The target is a carrier domain-containing protein from Acidobacteriaceae.

Target sequence: MQIAINSTADIEALLIKLIKEGNPETPAEVVESKTVPFKDIKGFDSLSALEILTELEEETGIHVEDDIFYVDVKPKKFRSIQETASAIWATLQKGGKQHA

Starting nanobody, numbered sequentially along the chain: QVQLVESGGGLVQAGGSLRLSCAASGFTSPRYKLAWYRQAPGKEREWVAAIISHGGSERYADSVKGRFTISRDNAKNTVYLQMNSLKPEDTAVYYCNVVIVAEDPGFDSYWGQGTQVTVSA

Predicted complex (target, then binder):
């Protein structure tokens, strides 16, 4: 059942899919590469983020830090879907791998 | 003070069953994720199963689907992992993890000390 991840684009596409599925009342065109989930998706909150990351782990075996949708600085700097995908990919390149 | 205490580990023959418990205390937020992870000697910690407090489905790693069931007893503030059809490759220390939404956004993560599961051939 695990989806193979070979690029930032693969992660981005999966995130868009999962976020659309988890936010069915949000118009589909709102969920795209430059969308910032915490700012641009009504009702997207920390539980939504945990749900998406859990689904990502289920689909791919990739474990990411809970705070991947933002940079933990003051004030918090929220990431777009594209930036989130890049951050996840960078973690994988540094030493992470998809788990079997 | 958030505390997680795992129990229920032990030695079991392949094909057998065990039920792990994780007793959670010291948090009041109704918004959290509870998960089981495991770590075999010389391997990285791997996710096993998770349950989210609001509306989320139980989710499982491919390696345990159909064999393991995560569940929650809200009255006892305890999460369980029912492990059936155990295999030698399930041998690991099993850890309970809670991720609590402290602020929005903001996460606090806590780990138990782990419970050993050993599955003999």
């Amino acid at each position: 059942m695990q989806i193979a991840i070979n690029s930032t684009a693969d992660i981005e596409a999966l995130l868009i899919k999962l976020i659309k599925e988890g936010n069915p009342e949000t118009p589909a065109e709102v969920v795209e590469s430059k969308t910032v989930p915490f700012k641009d998706i009504k009702g997207f909150d920390s539980l939504s983020a945990l749900e998406i990351l859990t689904e990502l782990e289920e689909e791919t075996g990739i474990h990411v830090e809970d705070d991947i949708f933002y940079v933990d600085v003051k004030p918090k700097k929220f990431r777009s879907i594209q930036e989130t995908a890049s951050a996840i990919w960078a973690t994988l390149q540094k030493g992470g791998k998809q788990h079997a | 003070q958030v505390q997680l205490v795992e129990s229920g580990g032990g030695l079991v023959q392949a094909g057998g069953s065990l039920r792990l418990s994780c007793a959670a205390s010291g948090f009041t937020s109704p918004r959290y994720k509870l998960a089981w992870y495991r770590q075999a000697p010389g391997k990285e910690r791997e996710w096993v199963a998770a349950i989210i407090s609001h509306g989320g489905s139980e989710r499982y790693a491919d390696s345990v689907k159909g064999r393991f069931t995560i569940s929650r007893d809200n009255a006892k503030n305890t999460v369980y992992l029912q492990m059936n059809s155990l295999k030698p490759e399930d041998t690991a220390v099993y850890y309970c993890n809670v991720v609590i939404v402290a602020e929005d956004p903001g996460f606090d993560s806590y780990w138990g000390q782990g419970t050993q599961v050993t599955v003999s051939a």

All structures and binding outcomes here are computed predictions, not laboratory measurements.

In the binder, K33 hydrogen-bonds to target T54, A50 grazes it, and F107 rests on target S46, L50, D66 and D67. Which way does K33N/A50T/F107I shift predicted affinity?

Sharply downward, so the starting design stays. The mutant cannot be placed reliably on the target, leaving no contacts to explain the drop or single out a swap.

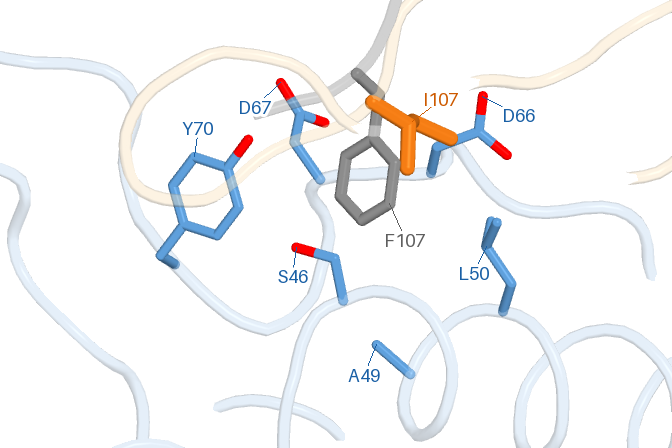
F107I laid onto the earlier pose near target L50, D66 and D67, with the old side chain gray, the new one orange and target residues blue. Each close-up shows one of several predicted models, with close polar atoms joined by dashes; the description keeps to bonds found in a majority of the models.

What's the predicted binding verdict on R31Y/K33S/F107L, which revisits two of those positions and replaces the CDR1 arginine that forms a salt bridge with target D45 and touches L47?

Very unfavorable, and the swaps are dropped. Y31 keeps target L47 but loses the bridge, S33 trades the T54 bond for contact with L50, and L107 packs only against L50, with a backbone bond to D67. Lost polar contacts and reduced packing may both contribute.

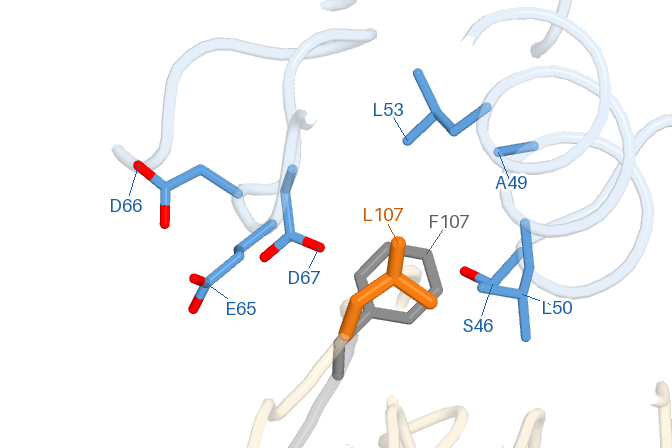
F107L beside target S46, L50, D66 and D67.

G56 in the binder's CDR2 only brushes target E51. Is G56S likely to make the binder stickier?

No, predicted binding is about the same, and glycine stays. S56 finds no lasting partner on the target, which suggests that this position lies at the margin of the interface.

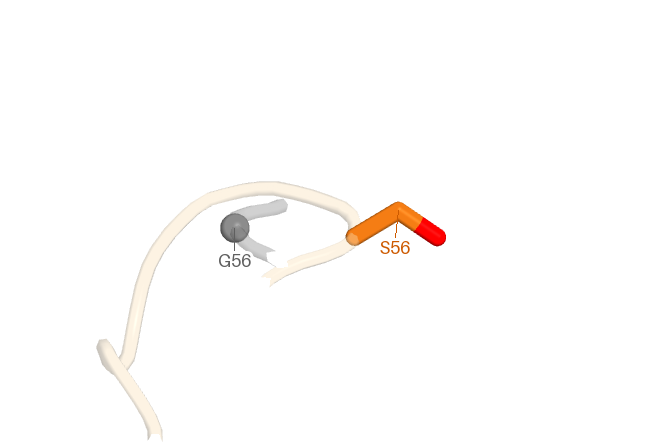
G56S with the old binder laid onto the new pose and no target residue near enough to draw.

Is G106D, at a CDR3 glycine that lightly touches target S46 and Y70, an improvement over the best design so far?

No, it is a predicted step backward. D106 gains a salt bridge with target K76, and the backbone of binder P105 bonds to target S46 and Y70, so the contacts do not explain the loss. The loop may need glycine's backbone freedom.

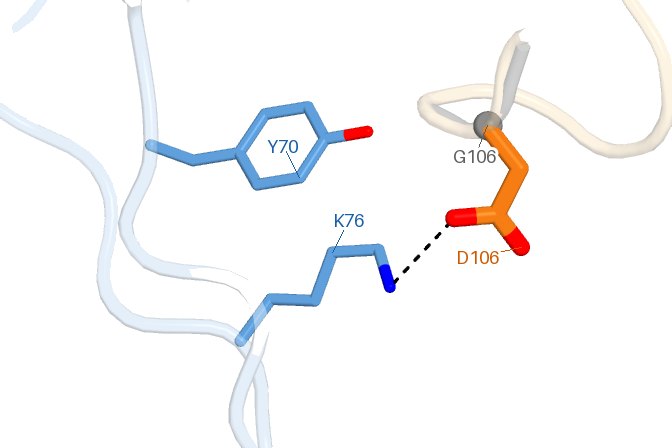
G106D beside target Y70 and K76.

R59 in CDR2 lies along a target helix, packing against T54, E55 and E58 and forming salt bridges with E51, E55 and E58. In which direction does R59Q move predicted affinity?

Downward, so the swap is discarded. Q59 still touches target T54 and E58, and binder Y60 adds a backbone bond to target E58. That probably fails to repay the lost salt bridges and E55 packing.

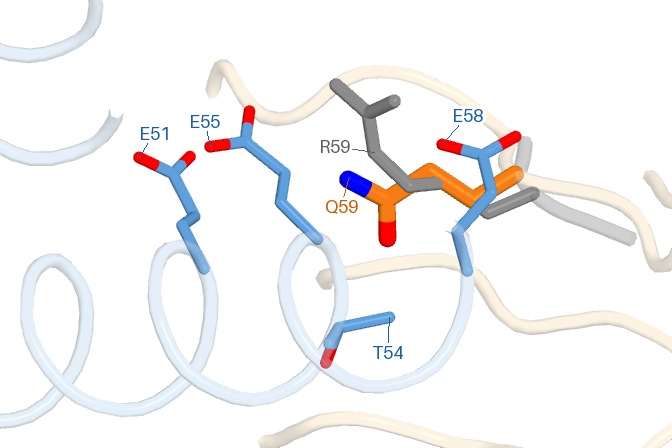
R59Q beside target E51, T54, E55 and E58.

What's the verdict on R59Y, which puts an aromatic ring in place of that same salt-bridging arginine?

Favorable: predicted binding is stronger, and this mutant becomes the best design so far. Y59 gives up the bridges but keeps the packing against target T54, E55 and E58. Binder Y60 gains its backbone bond here too, but it also does so with glutamine, so the likelier advantage is a broad ring covering the threonine and the carbon stems of the glutamates.

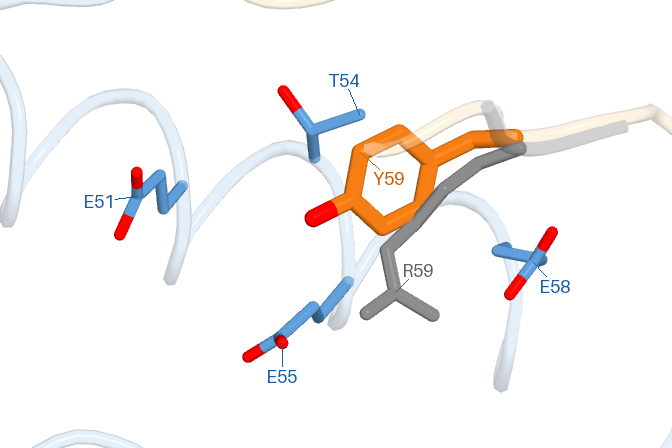
R59Y beside target E51, T54, E55 and E58.

With Y59 in place, is G106V, replacing the glycine that skims target S46 and Y70, likely to make the binder stickier?

No, it is predicted to be less sticky. V106 makes no stable contact, and binder P105 loses target F38 and F78, although D104 gains a backbone bond to target K76. Since both a charged and a nonpolar replacement fare worse, glycine probably permits a loop shape that they disturb.

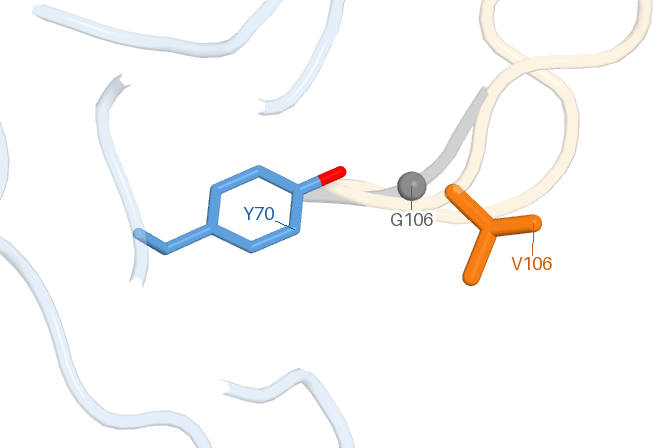
G106V beside target Y70.

Binder A50 grazes target T54, P105 nestles among target F38, Y70, K76 and F78, and F107 covers target S46, L50, D66, D67 and Y70. Does A50S/P105R/F107S improve on the best design so far?

No, predicted binding falls far behind. S50 still only grazes T54, R105 keeps F78 and makes a backbone bond to S46, and S107 merely hydrogen-bonds to D66. Stripping nonpolar packing from CDR3 is a plausible cause, though no swap is isolated.

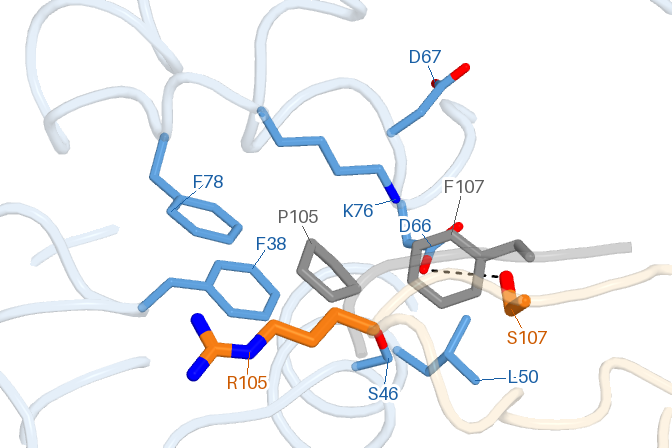
P105R/F107S among target F38, S46, L50, D66 and F78.

Binder S53 brushes target L47, V99 sits against target L50 and D66, and V101 meets target S46. Which way does S53R/V99F/V101W push predicted affinity?

Steeply downward, and none of the swaps is kept. No dependable bound arrangement emerges. All three side chains grow, so crowding is possible, but there are no contacts to confirm it.

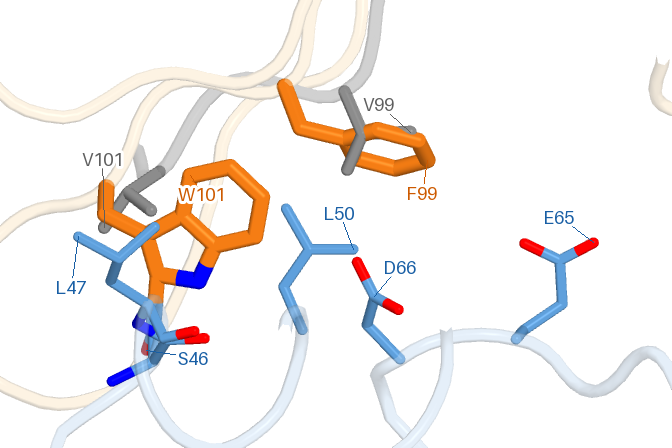
V99F/V101W near target S46, L47, L50 and D66.

What's the binding verdict on I52L, at a CDR2 isoleucine that leans on target L47 and E51?

Indifferent: no real change is predicted, and isoleucine stays. L52 keeps E51 and lets go of L47, which suggests that a similarly sized nonpolar side chain serves about equally well.

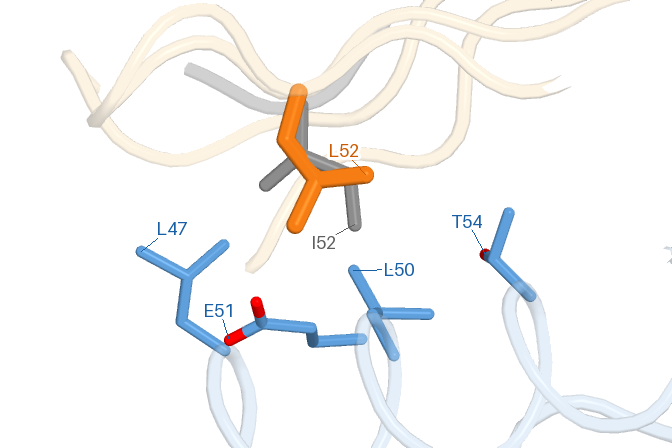
I52L beside target L47, L50, E51 and T54.

E103 in CDR3 forms a salt bridge with target K76. Should E103D make the binder stickier?

No, predicted binding is essentially unchanged, so E103 remains. The shorter D103 loses the bridge and only skims target S46. That charge pair probably contributes little, as is common for salt bridges exposed to water.

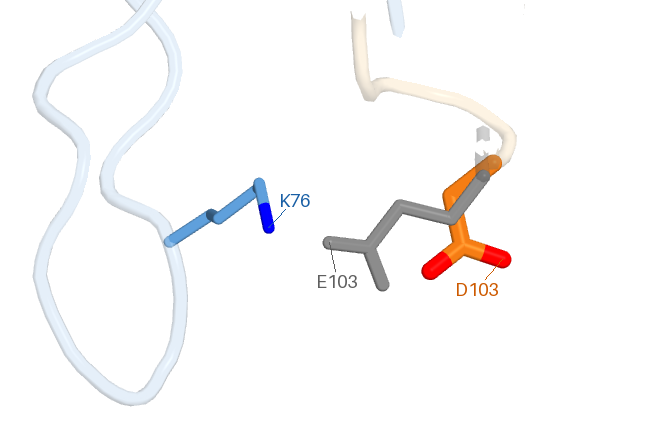
E103D beside target K76.

Is K33D, reversing the charge of the CDR1 lysine that touches and hydrogen-bonds to target T54, an improvement over the best design so far?

No, it is a large predicted step backward, with no trustworthy pose to inspect. This lone swap does show that the position matters. Aspartate may be too short to reach T54, and its charge is probably unwelcome on this acidic face of the target.

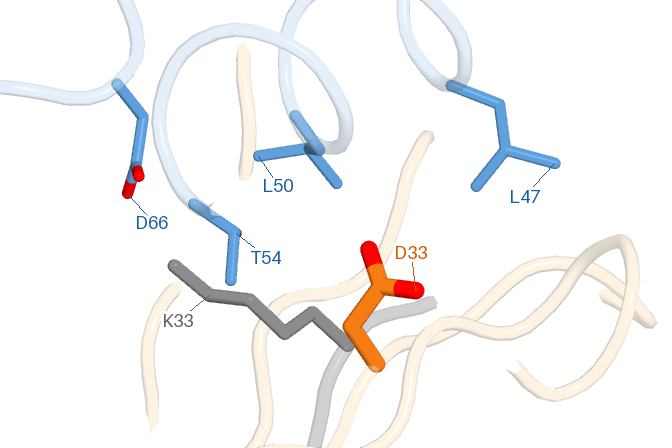
K33D laid onto the earlier pose near target L47, L50, T54 and D66.

Binder E58 grazes the target's own E58, Y59 covers target T54, E55 and E58, and D104 hydrogen-bonds to target S46 close to the like-charged D45. In which direction does E58N/Y59F/D104E shift predicted affinity?

Upward, and all three swaps enter the best design so far. N58 remains peripheral, and F59 keeps the ring's contacts without a hydroxyl. E104 retains the S46 bonds and adds packing against D45 and S46, while binder G106 gains a backbone bond to S46 and K33 loses its packing on target T54. A snugger CDR3 or less negative charge could be responsible, but the swaps cannot be credited separately.

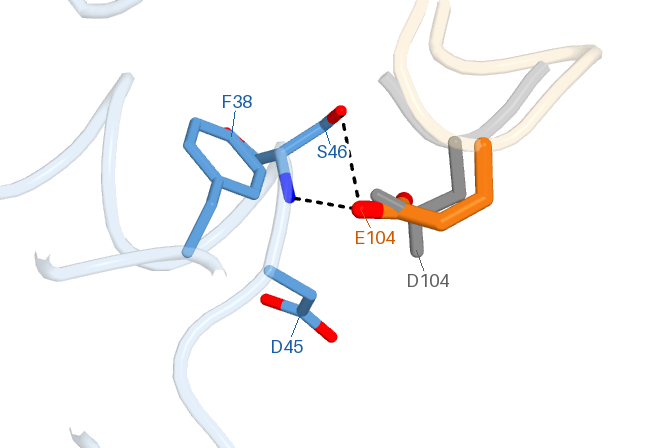
D104E beside target F38, D45 and S46.

What's the verdict on F107H, which changes the binder ring spanning target S46, L50, D66, D67 and Y70?

Unfavorable: much weaker binding is predicted, and phenylalanine stays. H107 holds only D66 and D67, and binder V99 loses D66, though S57 gains a hydrogen bond to target E51. The smaller, more polar ring seems a poor partner for target L50 and Y70.

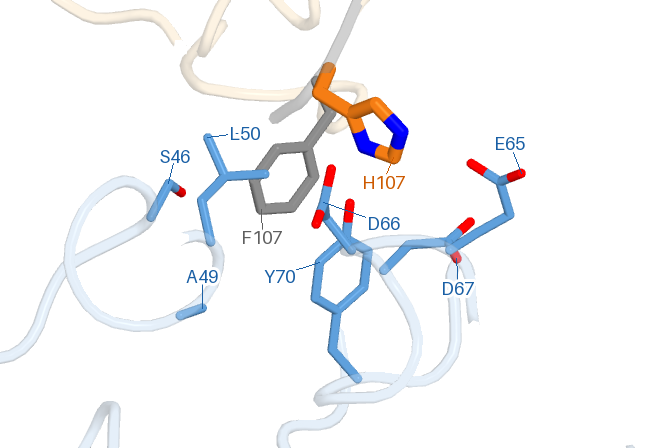
F107H among target S46, L50, D66, D67 and Y70.

Binder G55 brushes target E51, F59 lies on target T54, E55 and E58, and P105 sits among target F38, Y70, K76 and F78. Is G55K/F59S/P105L likely to make the binder stickier?

No, it is predicted to be far less sticky. K55 gains a salt bridge with E51 and L105 keeps proline's partners, but S59 hardly reaches the helix. Losing the ring is a plausible cost, although the other swaps may share the blame.

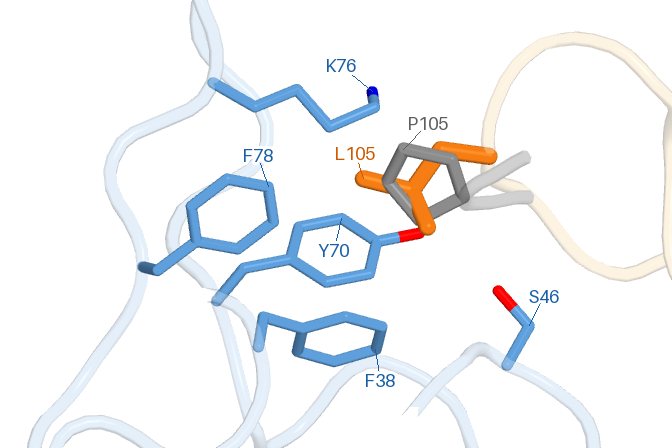
P105L among target F38, Y70, K76 and F78.

Does P105M, changing only the proline that meets target F38, Y70, K76 and F78, improve on the best design so far?

No, predicted binding is weaker. M105 packs against F38, K76 and F78 and makes a backbone bond to Y70, but binder E104 loses its packing on target D45 and its bond to the S46 backbone. Proline's rigidity may help hold its neighbor in position.

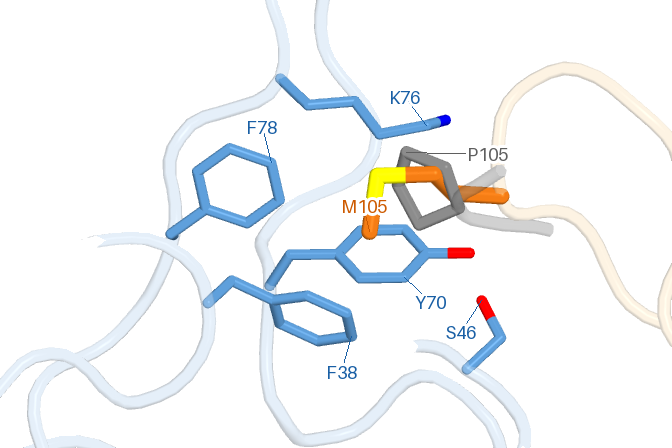
P105M among target F38, S46, Y70, K76 and F78.

Binder R31 pairs with target D45 and touches L47, Y32 skims L47, and E104 packs against target D45 and bonds to S46. Which way does R31S/Y32R/E104D move predicted affinity?

Far downward, so the swaps are set aside. S31 has no lasting contact, R32 only grazes target L47 and L50, and D104 keeps the S46 bonds without the packing. A looser hold around target D45 to L47 probably accounts for the combined loss.

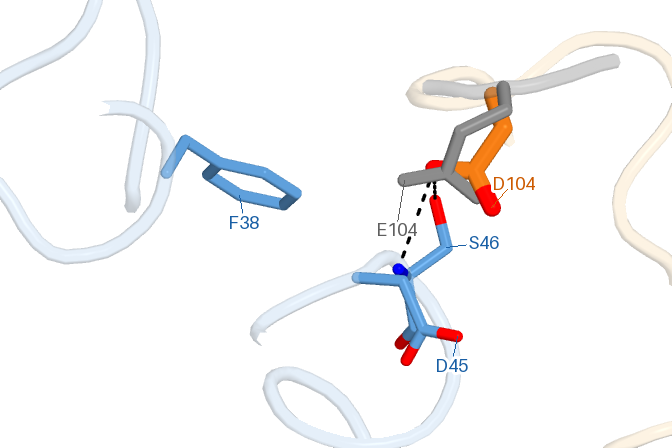
E104D beside target F38, D45 and S46.

What's the verdict on R31Q/S53D/E104D, which again changes both binder partners of target D45, along with the serine that brushes target L47?

Unfavorable: predicted binding weakens, and the mutant is not kept. Q31 touches L47 without the salt bridge, D53 sits near the like-charged target E51, and D104 no longer holds the target steadily. Binder G106 also loses its bond to target S46. Charge repulsion and a less settled CDR3 may both play a part.

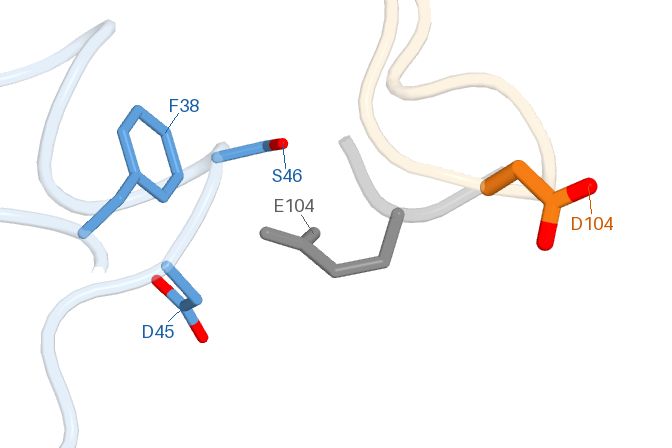
E104D with target F38, D45 and S46 nearby.

Binder R31 bridges to target D45, F59 covers target T54, E55 and E58, and V101 touches target S46. Is R31A/F59L/V101I likely to make the binder stickier?

No, it is predicted to be much less sticky. The complex is too uncertain for its contacts to give a reason, though removing both a positive charge and an aromatic ring could be costly.

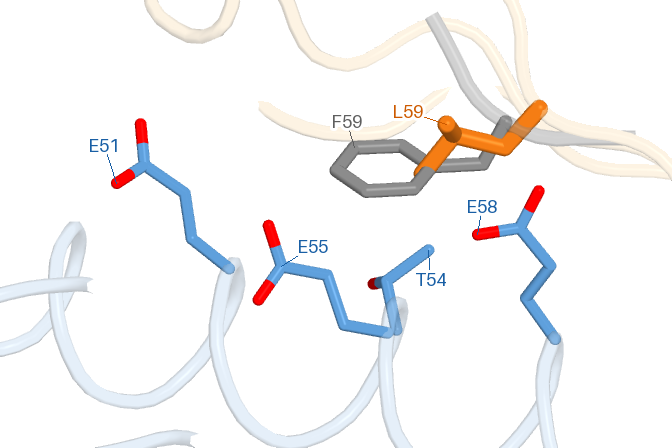
F59L near target E51, T54, E55 and E58.

The best design overall carries E58N/R59F/D104E relative to the start. It has a confidently modelled interface and is predicted to bind far better than the starting nanobody.

Final sequence: QVQLVESGGGLVQAGGSLRLSCAASGFTSPRYKLAWYRQAPGKEREWVAAIISHGGSNFYADSVKGRFTISRDNAKNTVYLQMNSLKPEDTAVYYCNVVIVAEEPGFDSYWGQGTQVTVSA

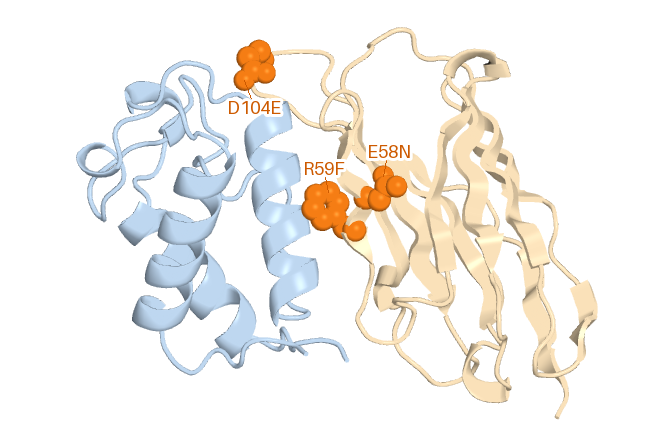
The final complex, with the target pale blue, the binder pale orange and the side chains that differ from the start as orange spheres.

The predictions favor a binder that covers the nonpolar patches of this acidic surface. At binder position 59, they prefer an aromatic ring, tyrosine or phenylalanine, across target T54, E55 and E58, even over a salt-bridging arginine. In CDR3, they favor a rigid P105 against target F38, Y70, K76 and F78, a glycine at 106, and F107 spread over target L50 and its neighbors. Binder E104 supplies hydrogen bonds to target S46, though its advantage over aspartate is never isolated, and compact valines at 99 and 101 complete the packing.

In CDR1, the predictions favor keeping K33 for target T54 and probably R31 for target D45, although R31 is only changed alongside other residues. Framework residues Y37, W47, Y60, D62 and K65 also touch the target but are untested, while the mild swaps at binder positions 52, 56 and 103 make little predicted difference.

The predictions argue against an acid at binder position 33, smaller or more polar side chains at 107, replacing P105 or G106, and giving up the ring at 59. Less certainly, they also discourage extra bulk at 99 and 101. A new salt bridge alone is no reason to expect stronger binding to this target.